Worked example: an antibody Fv on the surface of a CsbD stress protein

The surface covered here is mostly helical. At its middle lie Y59, L60 and I61, with A56 and E57 one turn earlier and K63, S64 and L65 just beyond. Around them stand the basic residues K20 and R24, the loop Y25-S26-D27, and the stretch from V49 to S54. The binder must therefore meet a greasy patch with a charged, polar rim. The target is general stress protein CsbD from a Bacteroidales bacterium. Every structure and binding effect below is computed, and none has been measured in a laboratory.

Target sequence: MNKYVKPSRNDQIWIDQKEKLLLRYSDLSDTDLYFEAGRKREMIERLGVKLGKSDAEMYLIFKSLN

The binder is an antibody Fv with a heavy and a light chain, each numbered sequentially from its first residue. H1 to H3 and L1 to L3 denote their CDR loops.

Starting design: VH: QVQLQESGPGLVKPSETLSLTCTVSGGSLSNSLFTWIRQPPGKGLEWIGYIFYGRRPHYNPSLKSRVTISVDTSKSQFSLKLSSVTAADTAVYYCATLDLGTKSKDPFEFVWGHGTTVTVSS VL: DIQMTQSPSSVSASVGDRVTITCRASQGVNKVLAWYQQKPGKAPKLLIYAASILQSGVPSRFSGSGSGTDFTLTISSLQPEDFATYYCQQMFDDPWTFGQGTKVEIK

In silico complex, binder last:
Amino acid sequence: MNKYVKPSRNDQIWIDQKEKLLLRYSDLSDTDLYFEAGRKREMIERLGVKLGKSDAEMYLIFKSLN
Amino acid sequence: QVQLQESGPGLVKPSETLSLTCTVSGGSLSNSLFTWIRQPPGKGLEWIGYIFYGRRPHYNPSLKSRVTISVDTSKSQFSLKLSSVTAADTAVYYCATLDLGTKSKDPFEFVWGHGTTVTVSS
Amino acid sequence: DIQMTQSPSSVSASVGDRVTITCRASQGVNKVLAWYQQKPGKAPKLLIYAASILQSGVPSRFSGSGSGTDFTLTISSLQPEDFATYYCQQMFDDPWTFGQGTKVEIK
Repeated sequence: MNKYVKPSRNDQIWIDQKEKLLLRYSDLSDTDLYFEAGRKREMIERLGVKLGKSDAEMYLIFKSLN
Repeated sequence: QVQLQESGPGLVKPSETLSLTCTVSGGSLSNSLFTWIRQPPGKGLEWIGYIFYGRRPHYNPSLKSRVTISVDTSKSQFSLKLSSVTAADTAVYYCATLDLGTKSKDPFEFVWGHGTTVTVSS
Repeated sequence: DIQMTQSPSSVSASVGDRVTITCRASQGVNKVLAWYQQKPGKAPKLLIYAASILQSGVPSRFSGSGSGTDFTLTISSLQPEDFATYYCQQMFDDPWTFGQGTKVEIK
């Protein structure tokens, strides 16, 4: 088995999006954006509560990050 | 209070490039989506595209080969260029912004400009 | 492209009437839908975004509902300043498409 596993394209997309969120919202921290593998949706829900945004508004925020 | 004003020539000759500028006052450009919409005489609204500052633009596929949207923060402006125009490009052109806020709990703010009429004619 | 179909194309109504306008998307747009009011010679004015969130400064007689493909704008008691053309817009997928509009006219 190859023990060098490169991050997937989705991991690199998220790293980029996370940096943009931290730059845009001055009161967000790395802790606000943390999630365990497979639990990204739960983090997005918590982020929505912290930002005071509905699911549709969060969709627009994430769309703006691309 | 954010305000938007479109400017540019009201008359453009066929085959030339339509060029419009939207001037933003009373707000910051760094946290907004910048968009252009048009409305041909007596018809509905057509989305042209948007750009978030520092990101790639997103264009209506029907216009993609002819359209450029760009932002100039030093002038508090964003612009539209539409090349190779025909009479079908005659419309009222609107600029608009969606401000996504800079702190958690900041509300979205949607602002539209007043519109500028562009006629494509010989 | 996601097509947005509004109905009716026009409605003739009196002051005080309840007016209902529908918007149907050809594909699901979740709740990423806005409603606009436009008067002749003026820019569109946002009334509602995210399907049901009333924009600040918009009178409470306006409300929106729906998710997925079927959406409704309701004016609970029509006022003289509400005679206008109304548009829905989806912002879920590019291109961001508008409905064809619904003209609300005085009876």

In this first parent sequence, heavy H3 runs along Y25 to D27 and V49 to K53, with heavy F108 packing on K53, E57, L60 and I61. Heavy H2 reaches K20, K63, S64 and L65. The light chain covers A56, E57, Y59, L60 and K63.

The first variant is heavy F52Y/R56T/T102P. In H2, F52 packs on S64 and R56 has no steady contact; in H3, T102 shares a backbone-to-backbone hydrogen bond with S26. The variant scores below the parent sequence, which is kept. No reliable arrangement emerges for the new residues. Proline has no backbone N-H, so P102 may disturb the pairing with S26, but the three mutations cannot be separated.

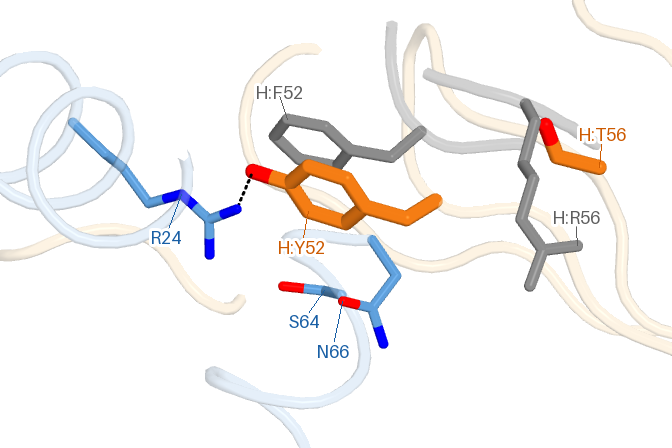
Close-up of heavy F52Y/R56T near target R24, S64 and N66, with the old side chains gray, the new ones orange and the target blue. The close-ups each come from a single predicted structure, whose polar contacts are dashed; the text goes by what most predictions agree on, which may be fewer bonds.

The next variant joins heavy R55Q/F108T to light F92Y. R55, in H2, packs on K20 despite their like charges and hydrogen-bonds to the backbone of L65. F108 makes the broad H3 contact described above, and F92, in L3, packs on Y59 while its backbone bonds to the same residue. This variant is predicted to bind better and becomes the parent sequence. Q55 now bonds to the backbone of S64, T108 hydrogen-bonds to K53 and E57, and Y92 keeps both contacts with Y59. Removing a positive charge beside K20 is a plausible benefit, though the gain belongs to the set.

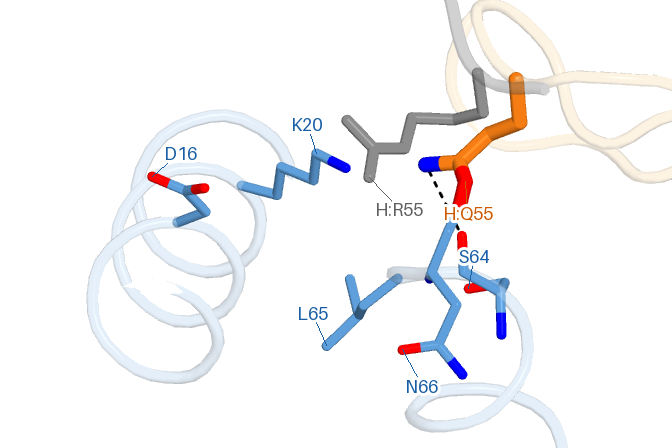
Close-up of heavy R55Q near target D16, K20, S64, L65 and N66.

Heavy Q55R now comes with light M91L/Y92F. Q55 holds the backbone of S64, M91 makes only slight contact with Y59 and L60, and Y92 packs on Y59. The modelled interface deteriorates, and the parent sequence stands. The new contacts cannot be read with confidence, but two of the mutations restore starting residues, and R55 would again bring like charge towards K20.

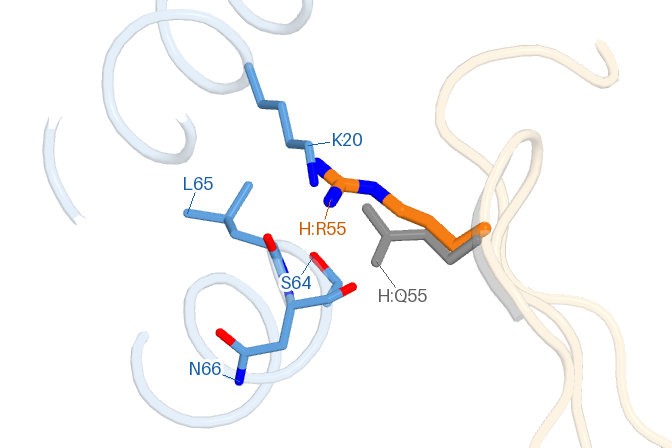
Heavy Q55R laid onto the parent pose, near target K20, S64, L65 and N66.

Heavy F52Y/T108I changes a residue packed on S64 and one hydrogen-bonded to K53 and E57. It is predicted to bind worse, so the parent sequence is unchanged. Y52 both packs on and hydrogen-bonds to R24, while I108 packs on K53 and E57. Isoleucine's side chain cannot hydrogen-bond, which may leave those polar partners less satisfied; K105 also loses its bond to the backbone of V49.

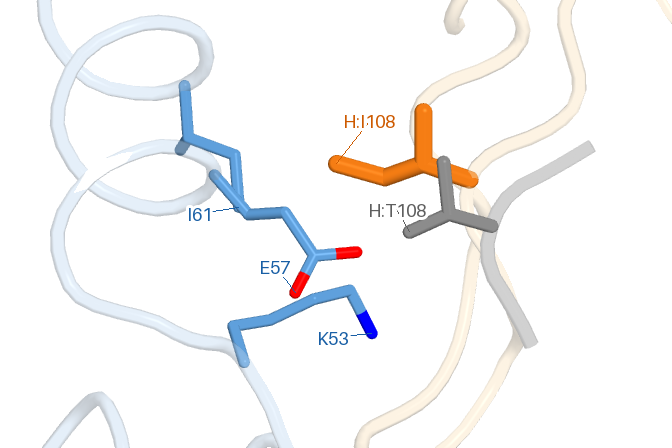
Close-up of heavy T108I near target K53, E57 and I61.

Three H3 positions change in heavy T102G/D106S/P107S. T102 pairs with the backbone of S26, the backbone of D106 bonds to K53, and P107 lightly touches K53. The mutations are predicted to destabilize the complex, and the parent sequence remains. G102 has only marginal contact with Y25 and K53, and S106 has none that is steady. Nearby, S104 loses its backbone bond to D27 and K105 its bond to V49. Glycine's extra flexibility may loosen the loop.

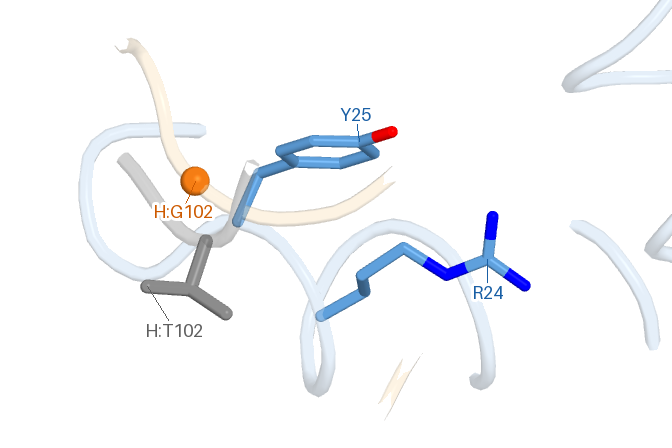
Close-up of heavy T102G near target R24 and Y25.

Heavy Q55G/T108L is combined with light K31N. Q55 bonds to the backbone of S64, T108 to K53 and E57, and K31, in L1, grazes A56. Again the variant scores below the parent sequence, which carries on. G55 has little more than a passing contact with N66, L108 packs on E57 without hydrogen bonds, and N31 behaves much as K31 did. Losing two polar side chains that held the target is the likeliest cause.

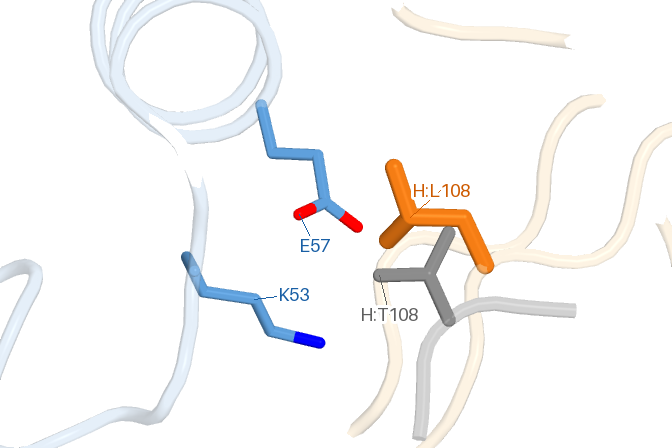
Close-up of heavy T108L near target K53 and E57.

Heavy L98V is tested with light V32T/Y92D. L98, in H3, makes slight contact with L60; V32, in L1, packs on A56, Y59 and L60; Y92 packs on Y59. The modelled interface is worse, and the parent sequence is retained. The model gives no dependable contacts for the replacements. Aspartate has no ring to lay against Y59, which may contribute.

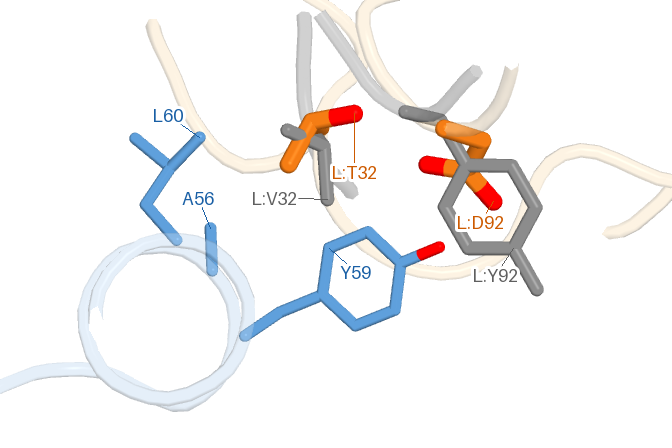
Close-up of light V32T/Y92D near target A56, Y59 and L60.

Heavy F34L/T102S comes with light K31E. F34, in H1, has no steady contact with the target, T102 pairs with the backbone of S26, and K31 grazes A56. The variant scores above its parent and replaces it. S102 preserves the S26 pairing, and L34 and E31 contact the target no more than their predecessors did. L100 adds packing on L60, while F52 leaves S64. These small shifts do not show which mutation helps.

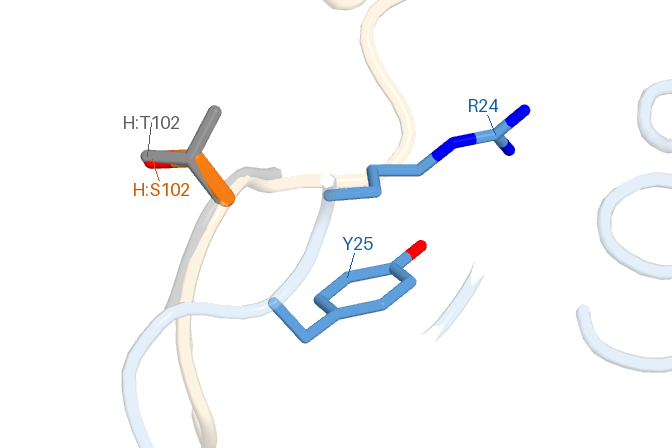
Close-up of heavy T102S near target R24 and Y25.

Light Y49F/Y92E alters a framework tyrosine packed on E57 and the L3 tyrosine packed on Y59. The complex is predicted to be strongly destabilized, leaving the parent sequence in place. Yet F49 still packs on E57 and adds L60, and E92 keeps both contacts with Y59. The listed contacts do not explain so large a drop; a charged side chain may simply suit Y59 less well than an aromatic one.

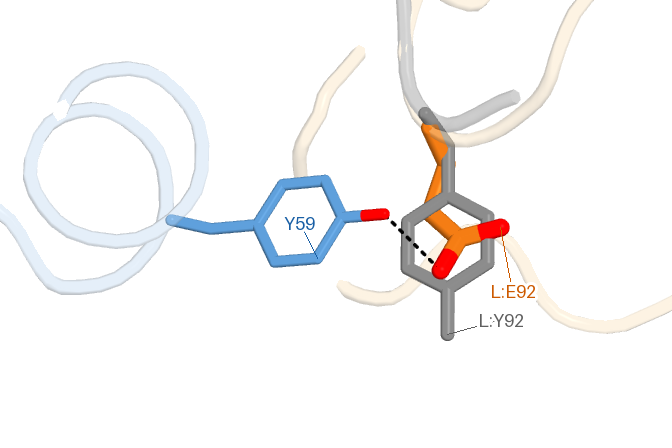
Close-up of light Y92E near target Y59.

Heavy F52Q/S102Y is paired with light I53H. F52 now packs on R24, S102 pairs with the backbone of S26, and I53, in L2, lightly touches S54 and E57. This variant is predicted to bind worse than the parent sequence, which persists. Q52 hydrogen-bonds to R24 and S64, and Y102 packs on R24, but the S26 pairing is gone and the backbone of L100 bonds to K53 instead of Y25. Tyrosine's bulk may push H3 out of register.

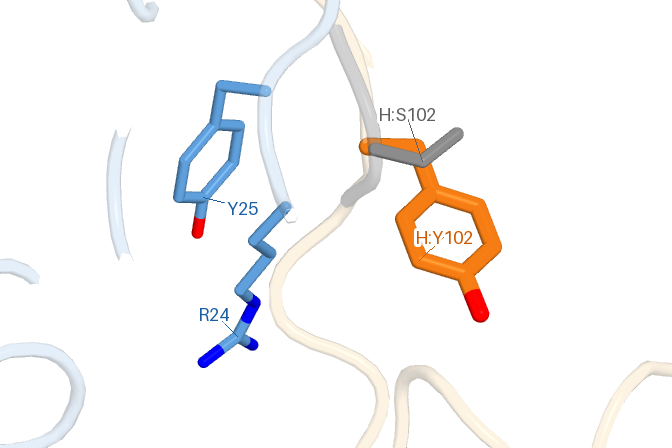
Close-up of heavy S102Y near target R24 and Y25.

Heavy P107A and light Y49R replace a proline that grazes K53 and the tyrosine packed on E57. The modelled interface deteriorates greatly, and the parent sequence holds. R49 does form a salt bridge with E57, while A107 has no steady contact. The S26 pairing and the packing of L100 on L60 both disappear, losses that may outweigh the new charge pair.

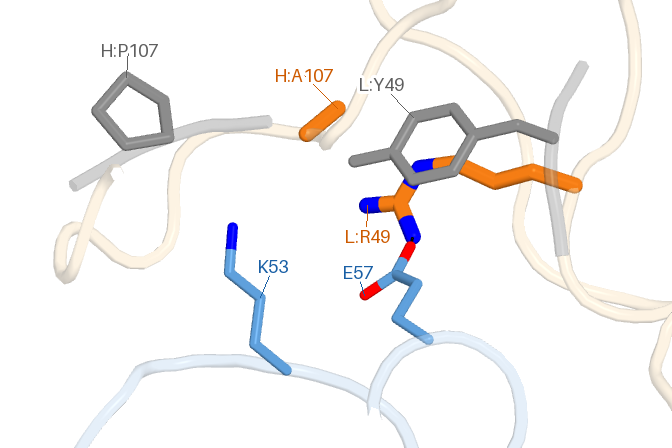
Close-up of light Y49R and heavy P107A near target K53 and E57.

In heavy F52I/L100R, F52 packs on R24, while L100 packs on L60 and I61 and its backbone bonds to Y25. The variant scores far below the parent sequence, which is not replaced. Its contacts cannot be placed reliably. Arginine would put a charge where leucine meets a greasy patch, a likely penalty, although F52I may share in it.

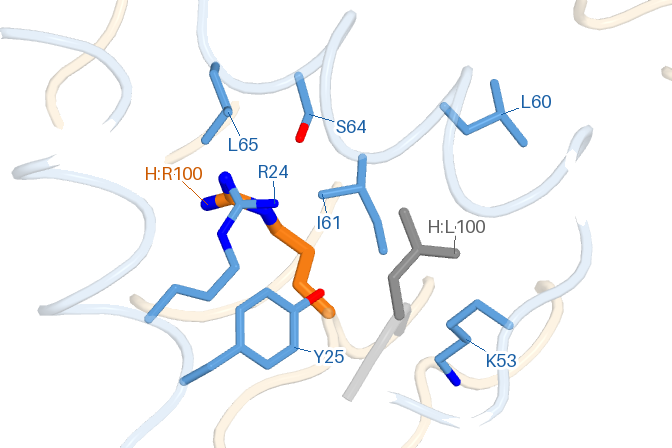
Heavy L100R laid onto the parent pose, near target R24, Y25, K53, L60, I61, S64 and L65.

Heavy K103S and light A50V alter two residues at the edges of contact: K103 brushes Y25, S26 and D27, and A50, in L2, brushes S54 and A56. Binding is predicted to be far worse, and the parent sequence continues. V50 actually gains packing on A56 and E57, and S103 keeps the light contacts of K103. The S26 pairing of S102 is lost, however, and this may matter more than the added packing.

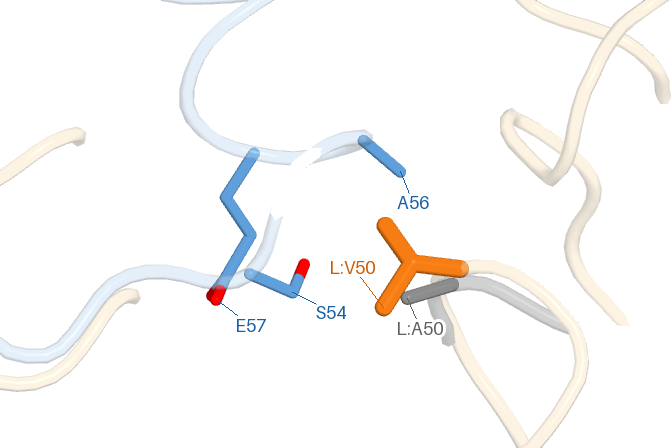
Close-up of light A50V near target S54, A56 and E57.

Heavy L98I joins light M91L. L98 only grazes L60, and M91 lightly touches Y59, L60 and K63. The pair is predicted to stabilize the complex, so it enters the parent sequence. I98 has no steady contact, but L91 packs on L60, as do heavy L33 and light W96, and Q55 gains a hydrogen bond to R24. Fuller greasy cover over L60 may explain the gain.

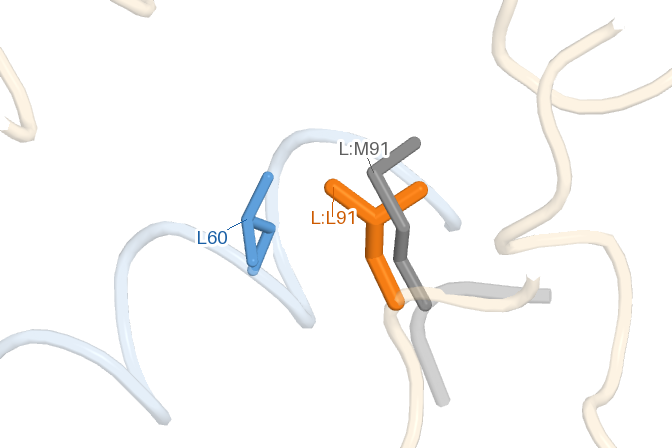
Close-up of light M91L near target L60.

Heavy L33Y/K105S/P107D touches H1 and H3. L33 packs on L60 and S64; K105 hydrogen-bonds to the backbone of V49 and pairs backbone to backbone with L51; P107 grazes K53. Compared with the parent sequence, which survives, the variant is predicted to bind far worse. No trustworthy contacts are modelled. Serine is much shorter than lysine and probably cannot reach V49 in the same way.

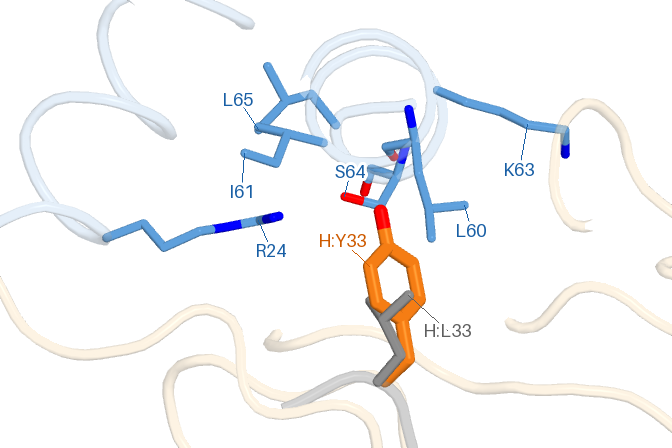
Heavy L33Y laid onto the parent pose, near target R24, L60, I61, K63, S64 and L65.

In heavy Q55R/S102T/T108L, Q55 packs on K20 and hydrogen-bonds to R24 and the backbone of S64, S102 pairs with S26, and T108 bonds to K53 and E57. The variant scores far lower, and the parent sequence stays. R55 gains a salt bridge with D16 and bonds to the backbones of L65 and N66, but it again lies close to K20. T102 loses the S26 pairing, and L108 packs without hydrogen bonds. Like charge at K20 may offset the new contacts of R55.

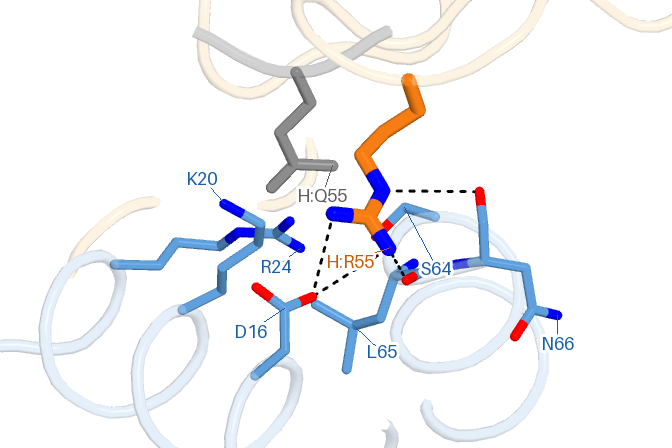
Close-up of heavy Q55R near target D16, K20, R24, S64, L65 and N66.

Heavy L100R/P107Y replaces the leucine on L60 and I61 and the proline that grazes K53. The modelled interface deteriorates severely, and the parent sequence is kept. The new contacts are again unreliable. L100R fares just as badly here as it does beside F52I, which strengthens the inference that a charge is unwelcome against this greasy patch.

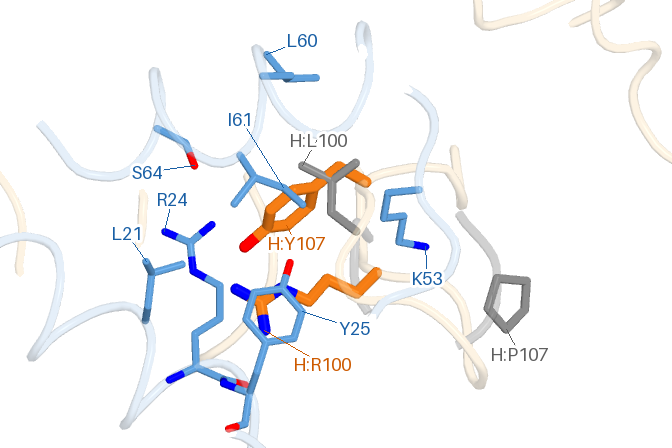
Heavy L100R/P107Y laid onto the parent pose, near target L21, R24, Y25, K53, L60, I61 and S64.

The overall best is therefore the parent sequence that includes heavy L98I and light M91L. It is predicted to bind far better than the starting design, through a confidently modelled interface.

Final design: VH: QVQLQESGPGLVKPSETLSLTCTVSGGSLSNSLLTWIRQPPGKGLEWIGYIFYGQRPHYNPSLKSRVTISVDTSKSQFSLKLSSVTAADTAVYYCATIDLGSKSKDPTEFVWGHGTTVTVSS VL: DIQMTQSPSSVSASVGDRVTITCRASQGVNEVLAWYQQKPGKAPKLLIYAASILQSGVPSRFSGSGSGTDFTLTISSLQPEDFATYYCQQLYDDPWTFGQGTKVEIK

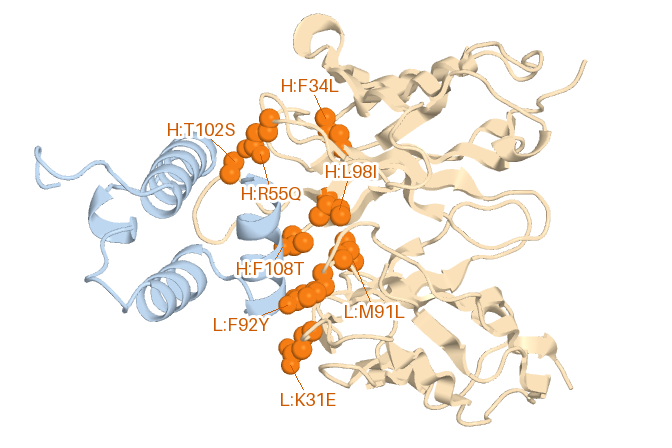
The whole final complex, with the target pale blue, the binder pale orange and the side chains that differ from the start as orange spheres.

What the predictions favor is a greasy center within a polar frame. Over L60 and I61, heavy L33 and L100 and light L91 supply compact hydrophobic side chains; arginine at heavy 100 is best avoided. Light M91L appears in one losing set and one winning set, so its value may depend on its partners. Beside K20 and R24, a neutral glutamine at heavy 55 is favored over arginine in every comparison, and glycine there also loses. Threonine at heavy 108, bonded to K53 and E57, sits in the favored designs, while phenylalanine, isoleucine and leucine do not.

Along Y25 to D27, H3 needs its backbone pairing with S26. Serine at heavy 102 is favored, whereas proline, glycine and tyrosine all appear in losing sets. Keeping heavy K105 and P107 also looks prudent. On the light chain, tyrosine suits both position 49, against E57, and position 92, against Y59; acidic replacements at 92 fare poorly. Nearly all of these mutations are tested in company, so each preference is a lead, not an isolated effect. A new salt bridge or extra packing does not by itself promise a better predicted complex.